# Side-chain swaps in a nanobody against a TlpA family reductase

The target is a TlpA family protein disulfide reductase from Saprospirales: MLYRLILSCFLVCFFLNADAKATSCTITVDSIPTFHHFDDMEFAFSLDNDTTYVINFWATWCKPCVEELPFFEKAYRAFENQPVKFIMVSLDFKKQIQSKLIPFLEKRPDMPETWVLLDQDGNSWIPKVDEVWDGAIPVTLFYKGDKRVFVGESFDDYEQLQSIIQSFF

The starting nanobody, numbered sequentially along its chain: QVQLVESGGGLVQAGGSLRLSCAASGSTISSYLIGWYRQAPGKQRDFLAVIIRDGQTIYADSVKGRFTISRDNAKNTAYLQMNSLKVEDTAVYYCAAHKPGNSPLVYWGQGTQVTVSS

Folding the sequences together gives this model.
């Protein structure tokens, strides 16, 4: 049985309650890092260490984005003991976070860490990610120190994603 | 433009706590993202935590739940509360101010040594 995932939620909820109080391994809006300006997120795009960063831009309304997510979920598990950090940046609109994004994430326990970017000034921030990016999603930036690879399209399979990550080792 | 001075480092036993301070001068810290980093001997500088301009906090997985970043705008000071310290937390700790904008810059403090003994 899978009591261990339930147990960590149960411990947070405290034992003495009686009732419908707190059920709450649910994801809340406040639990998702949310950036109104790309400049507040930008620190994560130039960290200088031995970690390979995998930064994907997506949205729940983007069909090719959603279709490739299983590859990222598989990679997240496969690389969990190696210096690889995944950040899945959602471009869902603010009013869709509660109604669309949170229910979507609750169904996907293997989804890597998700951030929300609400910066509507795409002409300003999109070139800061990569000069060739025109704003279409999905895209994925891979970097480690000064080495970087930008992929402006969805992946065809897990092995394509895996191969790029492994090229940073 | 902004100058940062860390303090509060020292020797502490494993399981103990320390609070680091990052006092800023020359500019107000609320205009910056304030981050904490550490560097152990022979290793690269490691990201720990950041507090962004609207007060949201982001933590590295290795310290989530044990460390808390905060700031006091009236004192122009950021803090790192470190609980449940482990020998592996031994490092020089740095605060950094990330200036947002089209020409982003990072300003570093001098560092403060934290040594966790078993």
């Amino acid at each position: 049985m899978l009591y261990r995932l339930i147990l960590s939620c149960f411990l947070v909820c405290f034992f003495l309650n009686a009732d419908a109080k707190a059920t709450s391994c649910t994801i809340t809006v406040d639990s998702i890092p949310t950036f109104h300006h790309f400049d507040d997120m930008e620190f994560a795009f130039s960290l200088d260490n031995d970690t390979t960063y995998v930064i994907n831009f997506w949205a729940t309304w983007c069909k090719p984005c959603v279709e490739e997510l299983p590859f990222f979920e598989k990679a997240y598990r496969a690389f969990e003991n190696q210096p690889v950090k995944f950040i899945m940046v959602s471009l869902d609109f603010k009013k869709q976070i509660q109604s669309k994004l949170i229910p979507f994430l609750e169904k996907r326990p293997d989804m890597p860490e998700t951030w929300v970017l609400l910066d509507q000034d795409g002409n300003s921030w999109i070139p800061k990610v990569d000069e060739v990016w025109d704003g279409a999603i999905p895209v994925t930036l891979f970097y480690k120190g000064d080495k970087r690879v930008f992929v402006g399209e969805s992946f065809d399979d897990y092995e394509q994603l895996q191969s790029i990550i492994q090229s940073f080792f | 433009q902004v100058q940062l001075v860390e303090s509060g480092g020292g020797l502490v036993q494993a399981g103990g706590s320390l609070r680091l301070s990052c006092a800023a001068s020359g500019s107000t810290i609320s205009s910056y993202l304030i981050g904490w980093y550490r560097q152990a001997p022979g290793k690269q500088r490691d990201f720990l935590a950041v507090i962004i301009r609207d007060g949201q906090t982001i933590y590295a997985d290795s310290v989530k739940g044990r460390f808390t970043i905060s700031r006091d705008n009236a004192k122009n000071t950021a803090y790192l509360q470190m609980n449940s310290l482990k020998v592996e937390d031994t490092a020089v700790y740095y605060c950094a101010a990330h200036k947002p904008g089209n020409s982003p810059l990072v300003y570093w403090g001098q560092g403060t040594q934290v040594t966790v003994s078993s």

Every structure and effect described here comes from a computer model's assessment of the interface, and none has been measured.

## L33R

The binder's Leu33, in CDR1, rests against the target's Asp40. What happens if it becomes arginine?

Prediction: The mutant is a far poorer predicted binder than the starting design, and the model cannot place it reliably. Arginine could in principle pair with aspartate, but its long, charged side chain may not fit the space that leucine fills.

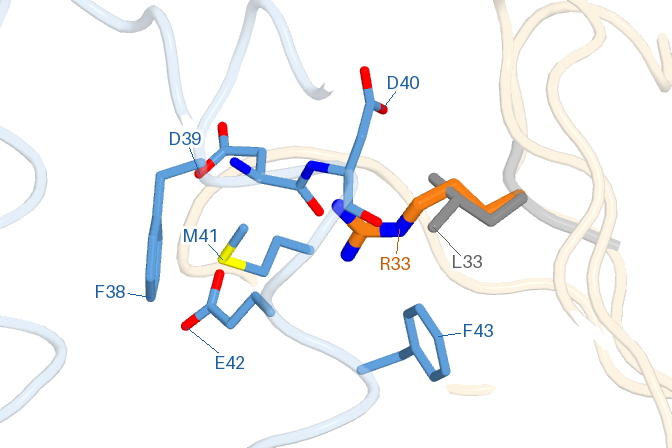
L33R overlaid on the earlier pose near target Asp40 and Phe43, with the old side chain gray, the new one orange and target residues blue. In every panel, a dashed line is a polar contact in that particular model; the discussion ignores those that don't recur across predictions.

## D54N

Asp54 in CDR2 only grazes the target's Thr34 and His36. Does its charge matter?

Prediction: With neutral asparagine, the nanobody is a poorer predicted binder. Asn54 holds no lasting contact. The two side chains are similar in size, so the charge may help near His36 or support the loop's shape.

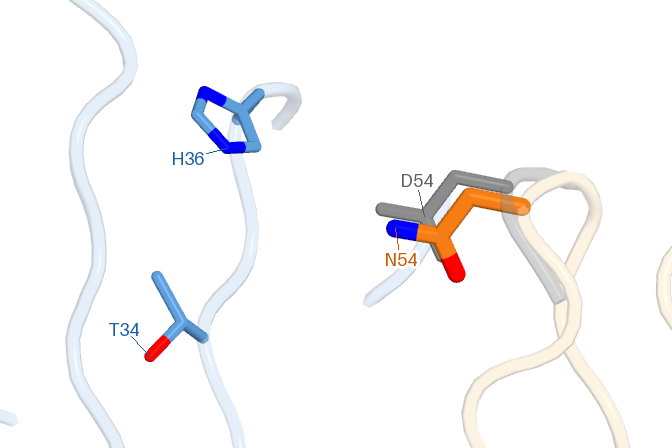
D54N beside target Thr34 and His36.

## S103A

Ser103 in CDR3 has no regular partner on the target. What does removing its hydroxyl do?

Prediction: It yields a far better predicted binder, which becomes the running best. Ala103 packs against the target's Glu42. The binder's His98 also gains contact with target Phe43, while its Pro100 eases away from target Asp39. A small methyl group probably sits against this helix more readily than a hydroxyl that needs a hydrogen-bond partner, letting CDR3 settle differently.

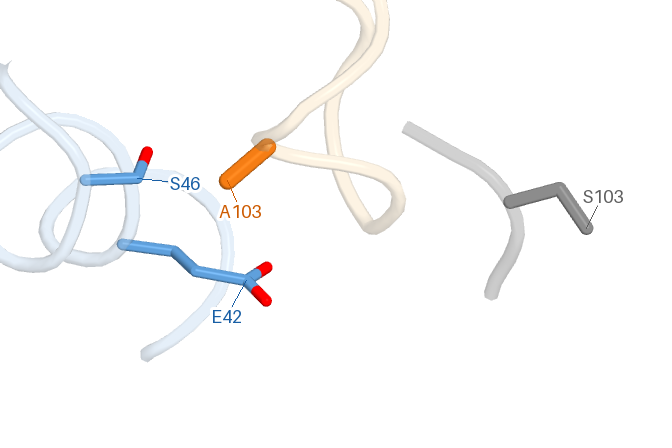
S103A near target Glu42 and Ser46, with the old binder overlaid on the new pose.

## L33I/N102D

In the running best, Leu33 touches both Asp40 and Phe43 of the target, and Asn102 in CDR3 brushes Glu42. How do isoleucine and aspartate fare in their places?

Prediction: Together they make a much poorer predicted binder. Asp102 forms a salt bridge with target Lys128, but Ile33 keeps only the Asp40 contact. The binder's Ile52 also loses Asp40, and Ala103 loses Glu42. The new charge pair apparently cannot offset the lost packing, though neither swap can be blamed alone.

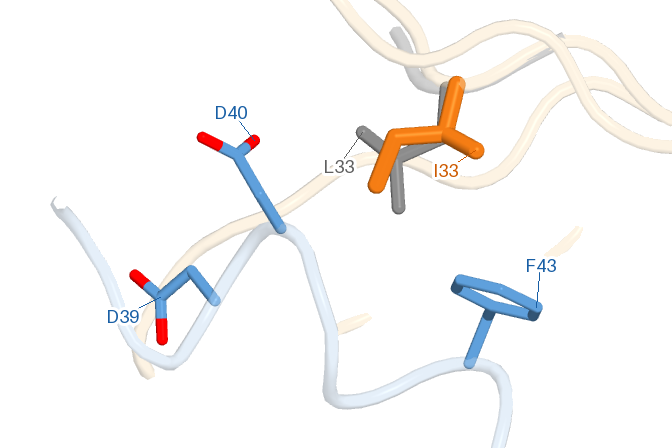
L33I with target Asp39, Asp40 and Phe43.

## P100V

Pro100 in CDR3 now makes only glancing contact with the target's Asp39. What follows from a swap to valine?

Prediction: This is a far poorer predicted binder than the running best. Val100 packs against Asp39 and the binder's Gln56 reaches target Pro33, but Ala103 leaves Glu42. Proline restricts the backbone, so it may hold CDR3 in the shape that presents Ala103.

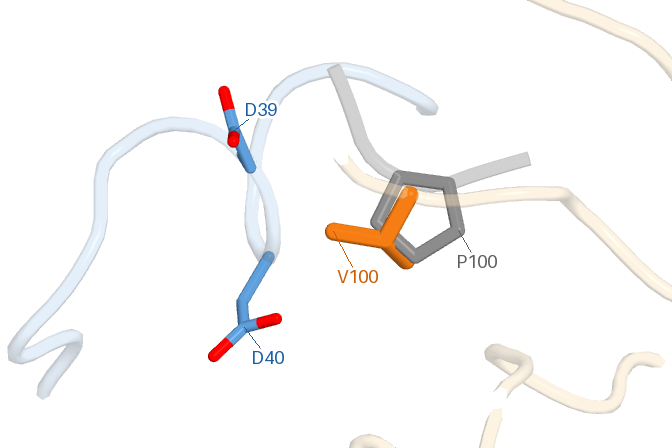
P100V next to target Asp39 and Asp40.

## L33F/A103I

Leu33 lies against the target's Asp40 and Phe43, and Ala103 against its Glu42. What if they become phenylalanine and isoleucine?

Prediction: A much poorer predicted binder results, with no dependable docking arrangement. Both swaps add bulk facing the same target helix, so crowding is plausible at either site or both.

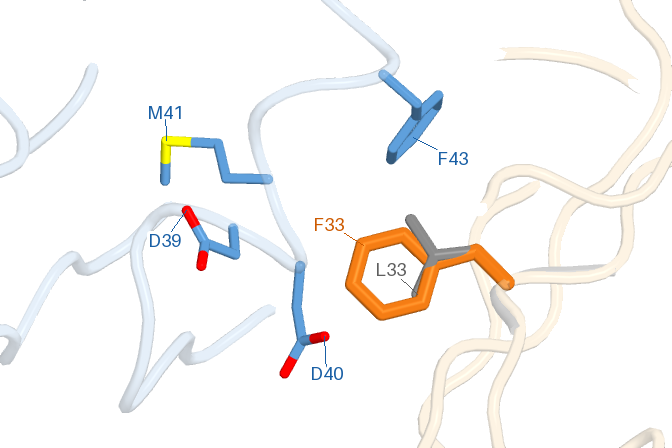
L33F overlaid on the earlier pose, with target Asp39, Asp40, Met41 and Phe43.

## L33Y

What does tyrosine alone do in place of Leu33, which contacts target Asp40 and Phe43?

Prediction: It too gives a far poorer predicted binder, whose position on the target is uncertain. An aromatic ring might seem a natural neighbor for Phe43, but the results at this position suggest a space suited to leucine's particular size and branching.

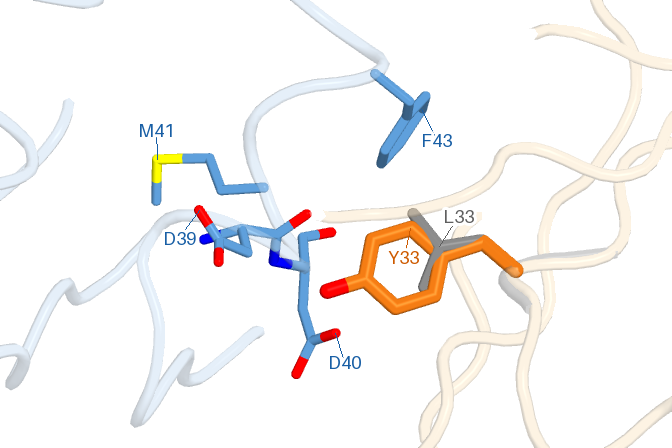
L33Y overlaid on the earlier pose, with target Asp39, Asp40, Met41 and Phe43.

## V50S/D54G

In CDR2, Val50 packs against the target's Phe43, while Asp54 skims Thr34 and His36. How does the nanobody respond to serine at 50 and glycine at 54?

Prediction: The mutant is a far poorer predicted binder and finds no convincing pose. Serine would put a polar group against a hydrophobic ring, and glycine could loosen the loop. Their separate effects are unknown.

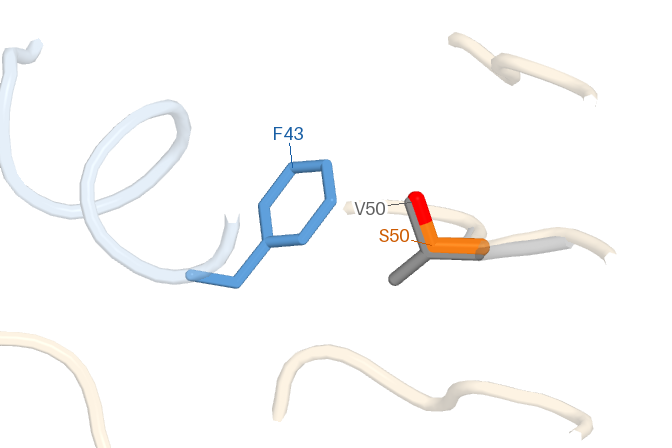
V50S overlaid on the earlier pose beside target Phe43.

## V50F/P100Q

Val50 meets target Phe43, and Pro100 lightly touches target Asp39. What about phenylalanine and glutamine, respectively?

Prediction: Compared with the running best, this is a much poorer predicted binder, and its placement is unresolved. Phenylalanine may be too large for valine's spot, while glutamine gives up proline's backbone restraint. Either could account for the decline.

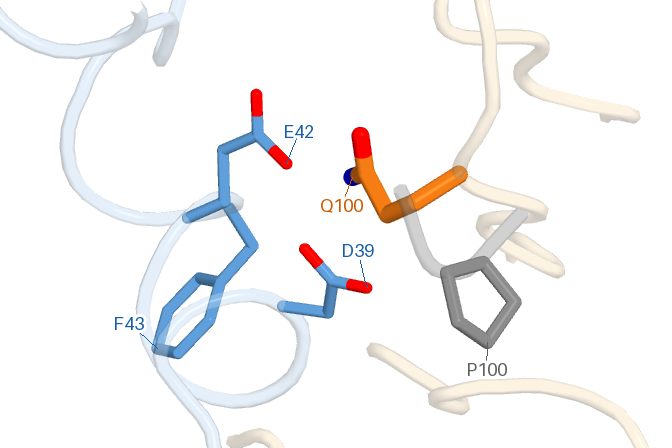
P100Q overlaid on the earlier pose near target Asp39, Glu42 and Phe43.

## L33F/A103L

Leu33 contacts target Asp40 and Phe43, and Ala103 contacts Glu42. How does phenylalanine at 33 do when paired with leucine at 103?

Prediction: The pair makes a far poorer predicted binder, again without a trustworthy pose. Both mutants that enlarge Ala103 also carry Phe33, so they cannot show whether position 103 alone has room to spare.

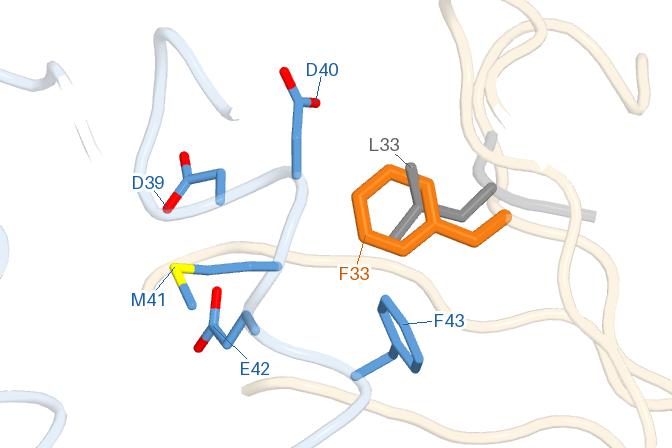
L33F among target Asp39, Asp40, Met41, Glu42 and Phe43.

## P104R

Pro104 in CDR3 makes no sustained contact with the target. What is the effect of arginine here?

Prediction: The mutant is a better predicted binder and takes over as the running best, carrying S103A with it. Arg104 has no consistent partner either, so the contacts do not explain the gain. A freer backbone beside Ala103, or distant attraction to the target's acidic residues, might contribute.

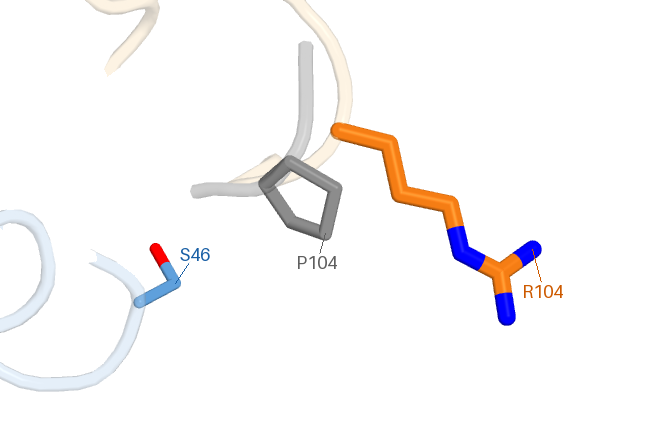
P104R near target Ser46.

## R53K/I58A

In CDR2, Arg53 forms a salt bridge with the target's Asp40, and Ile58 nestles among its Pro33, Phe35, Phe43 and Trp115. What comes of lysine at 53 and alanine at 58?

Prediction: Out comes a far poorer predicted binder that the model cannot dock with any certainty. Alanine would leave much of the hydrophobic patch uncovered, and lysine changes the geometry of the charge pair. This mutant does not separate the two effects.

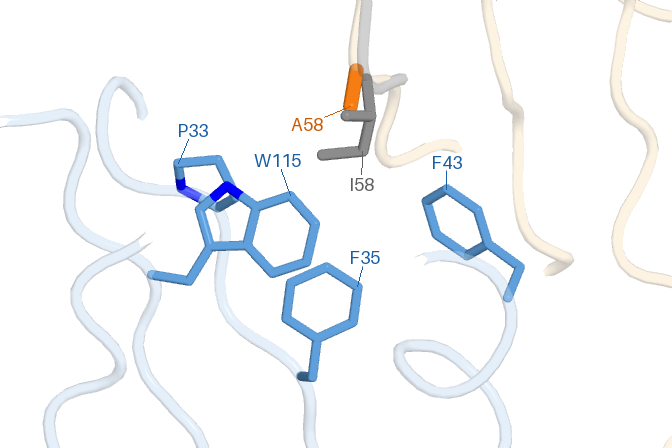
I58A overlaid on the earlier pose, with target Pro33, Phe35, Phe43 and Trp115.

## Q56S

Gln56 in CDR2 makes a hydrogen bond to the backbone of the target's Thr34. How does serine compare?

Prediction: Serine makes for a poorer predicted binder. Ser56 keeps no stable contact with the target. Although it can form hydrogen bonds, it is probably too short to span the gap that glutamine crosses.

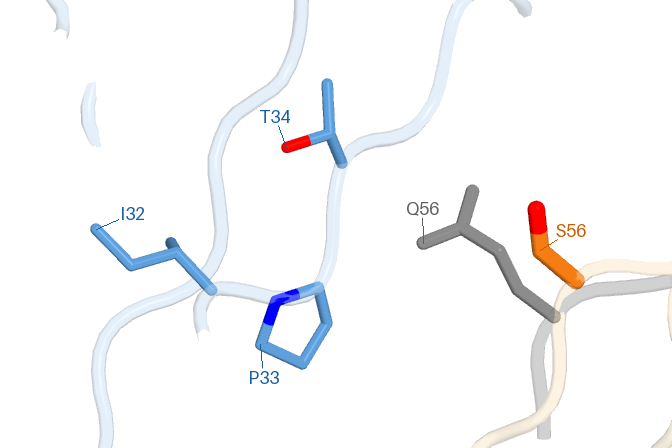
Q56S alongside target Ile32, Pro33 and Thr34.

## T57P/L105D

Neither Thr57 in CDR2 nor Leu105 in CDR3 engages the target consistently. What happens when they become proline and aspartate?

Prediction: The result is a better predicted binder, and both swaps join S103A and P104R in the running best. Neither new residue makes a lasting contact, but the binder's Gln56 now packs against target Pro33. Pro57 may steady the segment between Gln56 and Ile58, although the gain cannot be assigned to either swap.

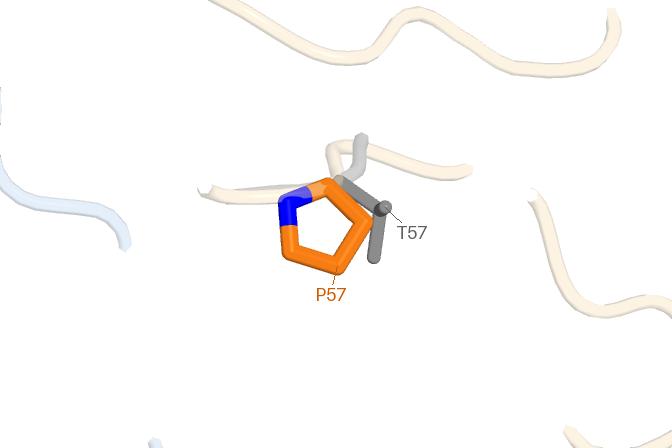
T57P, with no target residue close enough to be drawn.

## R53K

Arg53 pairs with the target's Asp40. What does lysine do here when Ile58 stays in place?

Prediction: Even on its own, this swap produces a much poorer predicted binder, with an unreliable pose. Positive charge is evidently not enough. Arginine's longer reach and flat guanidinium group, which can offer a carboxylate two hydrogen bonds, are the likely advantages.

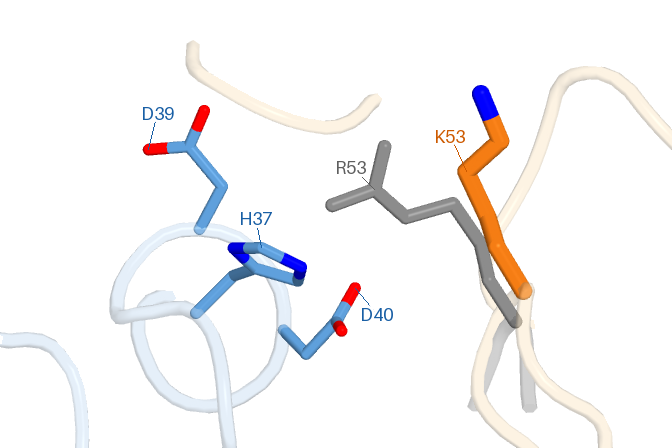
R53K near target His37, Asp39 and Asp40.

## R53D

What if Arg53, the salt-bridge partner of target Asp40, becomes aspartate?

Prediction: This mutant is also a far poorer predicted binder, and no clear pose emerges. Aspartate lacks arginine's reach and hydrogen-bond donors, and it would probably be repelled by the target's Asp39 and Asp40.

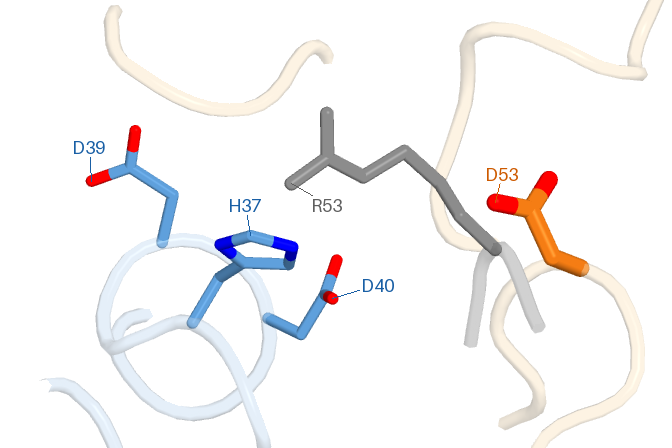
R53D overlaid on the earlier pose near target His37, Asp39 and Asp40.

## The final design

The overall best carries T57P/S103A/P104R/L105D. It is a far better predicted binder than the starting nanobody, and its interface is modelled with confidence.

Its sequence is: QVQLVESGGGLVQAGGSLRLSCAASGSTISSYLIGWYRQAPGKQRDFLAVIIRDGQPIYADSVKGRFTISRDNAKNTAYLQMNSLKVEDTAVYYCAAHKPGNARDVYWGQGTQVTVSS

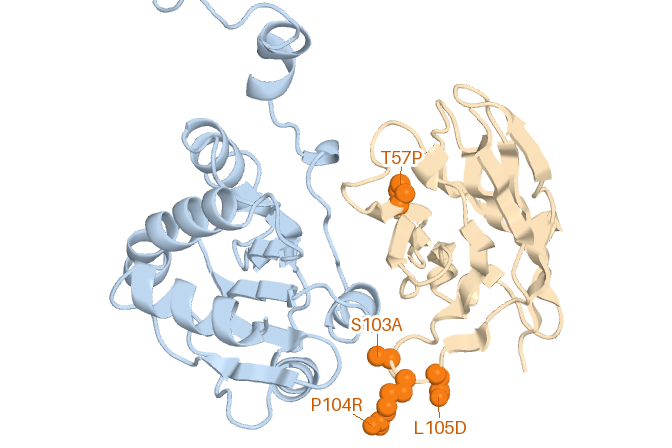
The whole final complex, with the target pale blue, the binder pale orange and side chains that differ from the start shown as orange spheres.

## What this target wants from a binder

The predictions favor close, moderately sized packing around the target's Phe43, which the binder surrounds with Leu33, Phe47, Val50, Ile58 and His98. Ile58 extends that cover to target Pro33, Phe35 and Trp115, while the binder's Ile52 meets Phe35 and Asp40. Leucine at 33 and valine at 50 fare best among the residues tried, although Val50, like Ile58, is changed only in paired swaps.

Among the binder's polar positions, the predictions favor arginine at 53 for target Asp40, glutamine at 56 for the backbone of target Thr34, and aspartate over asparagine at 54. The framework adds modelled contacts that no swap tests: Gln44 with target Asn49 and Asp50, Asp61 with target Lys85, and Lys64 with target Glu113, which also lies close to the like-charged Asp61.

In CDR3, the predictions favor proline at 100 and a small, nonpolar alanine at 103 against target Glu42. Arg104 and the Pro57/Asp105 pair also help, seemingly indirectly. They argue against long or aromatic side chains at 33, against treating lysine as a stand-in for Arg53, and against gaining a new contact at the expense of existing packing on the helix that bears Asp40, Glu42 and Phe43.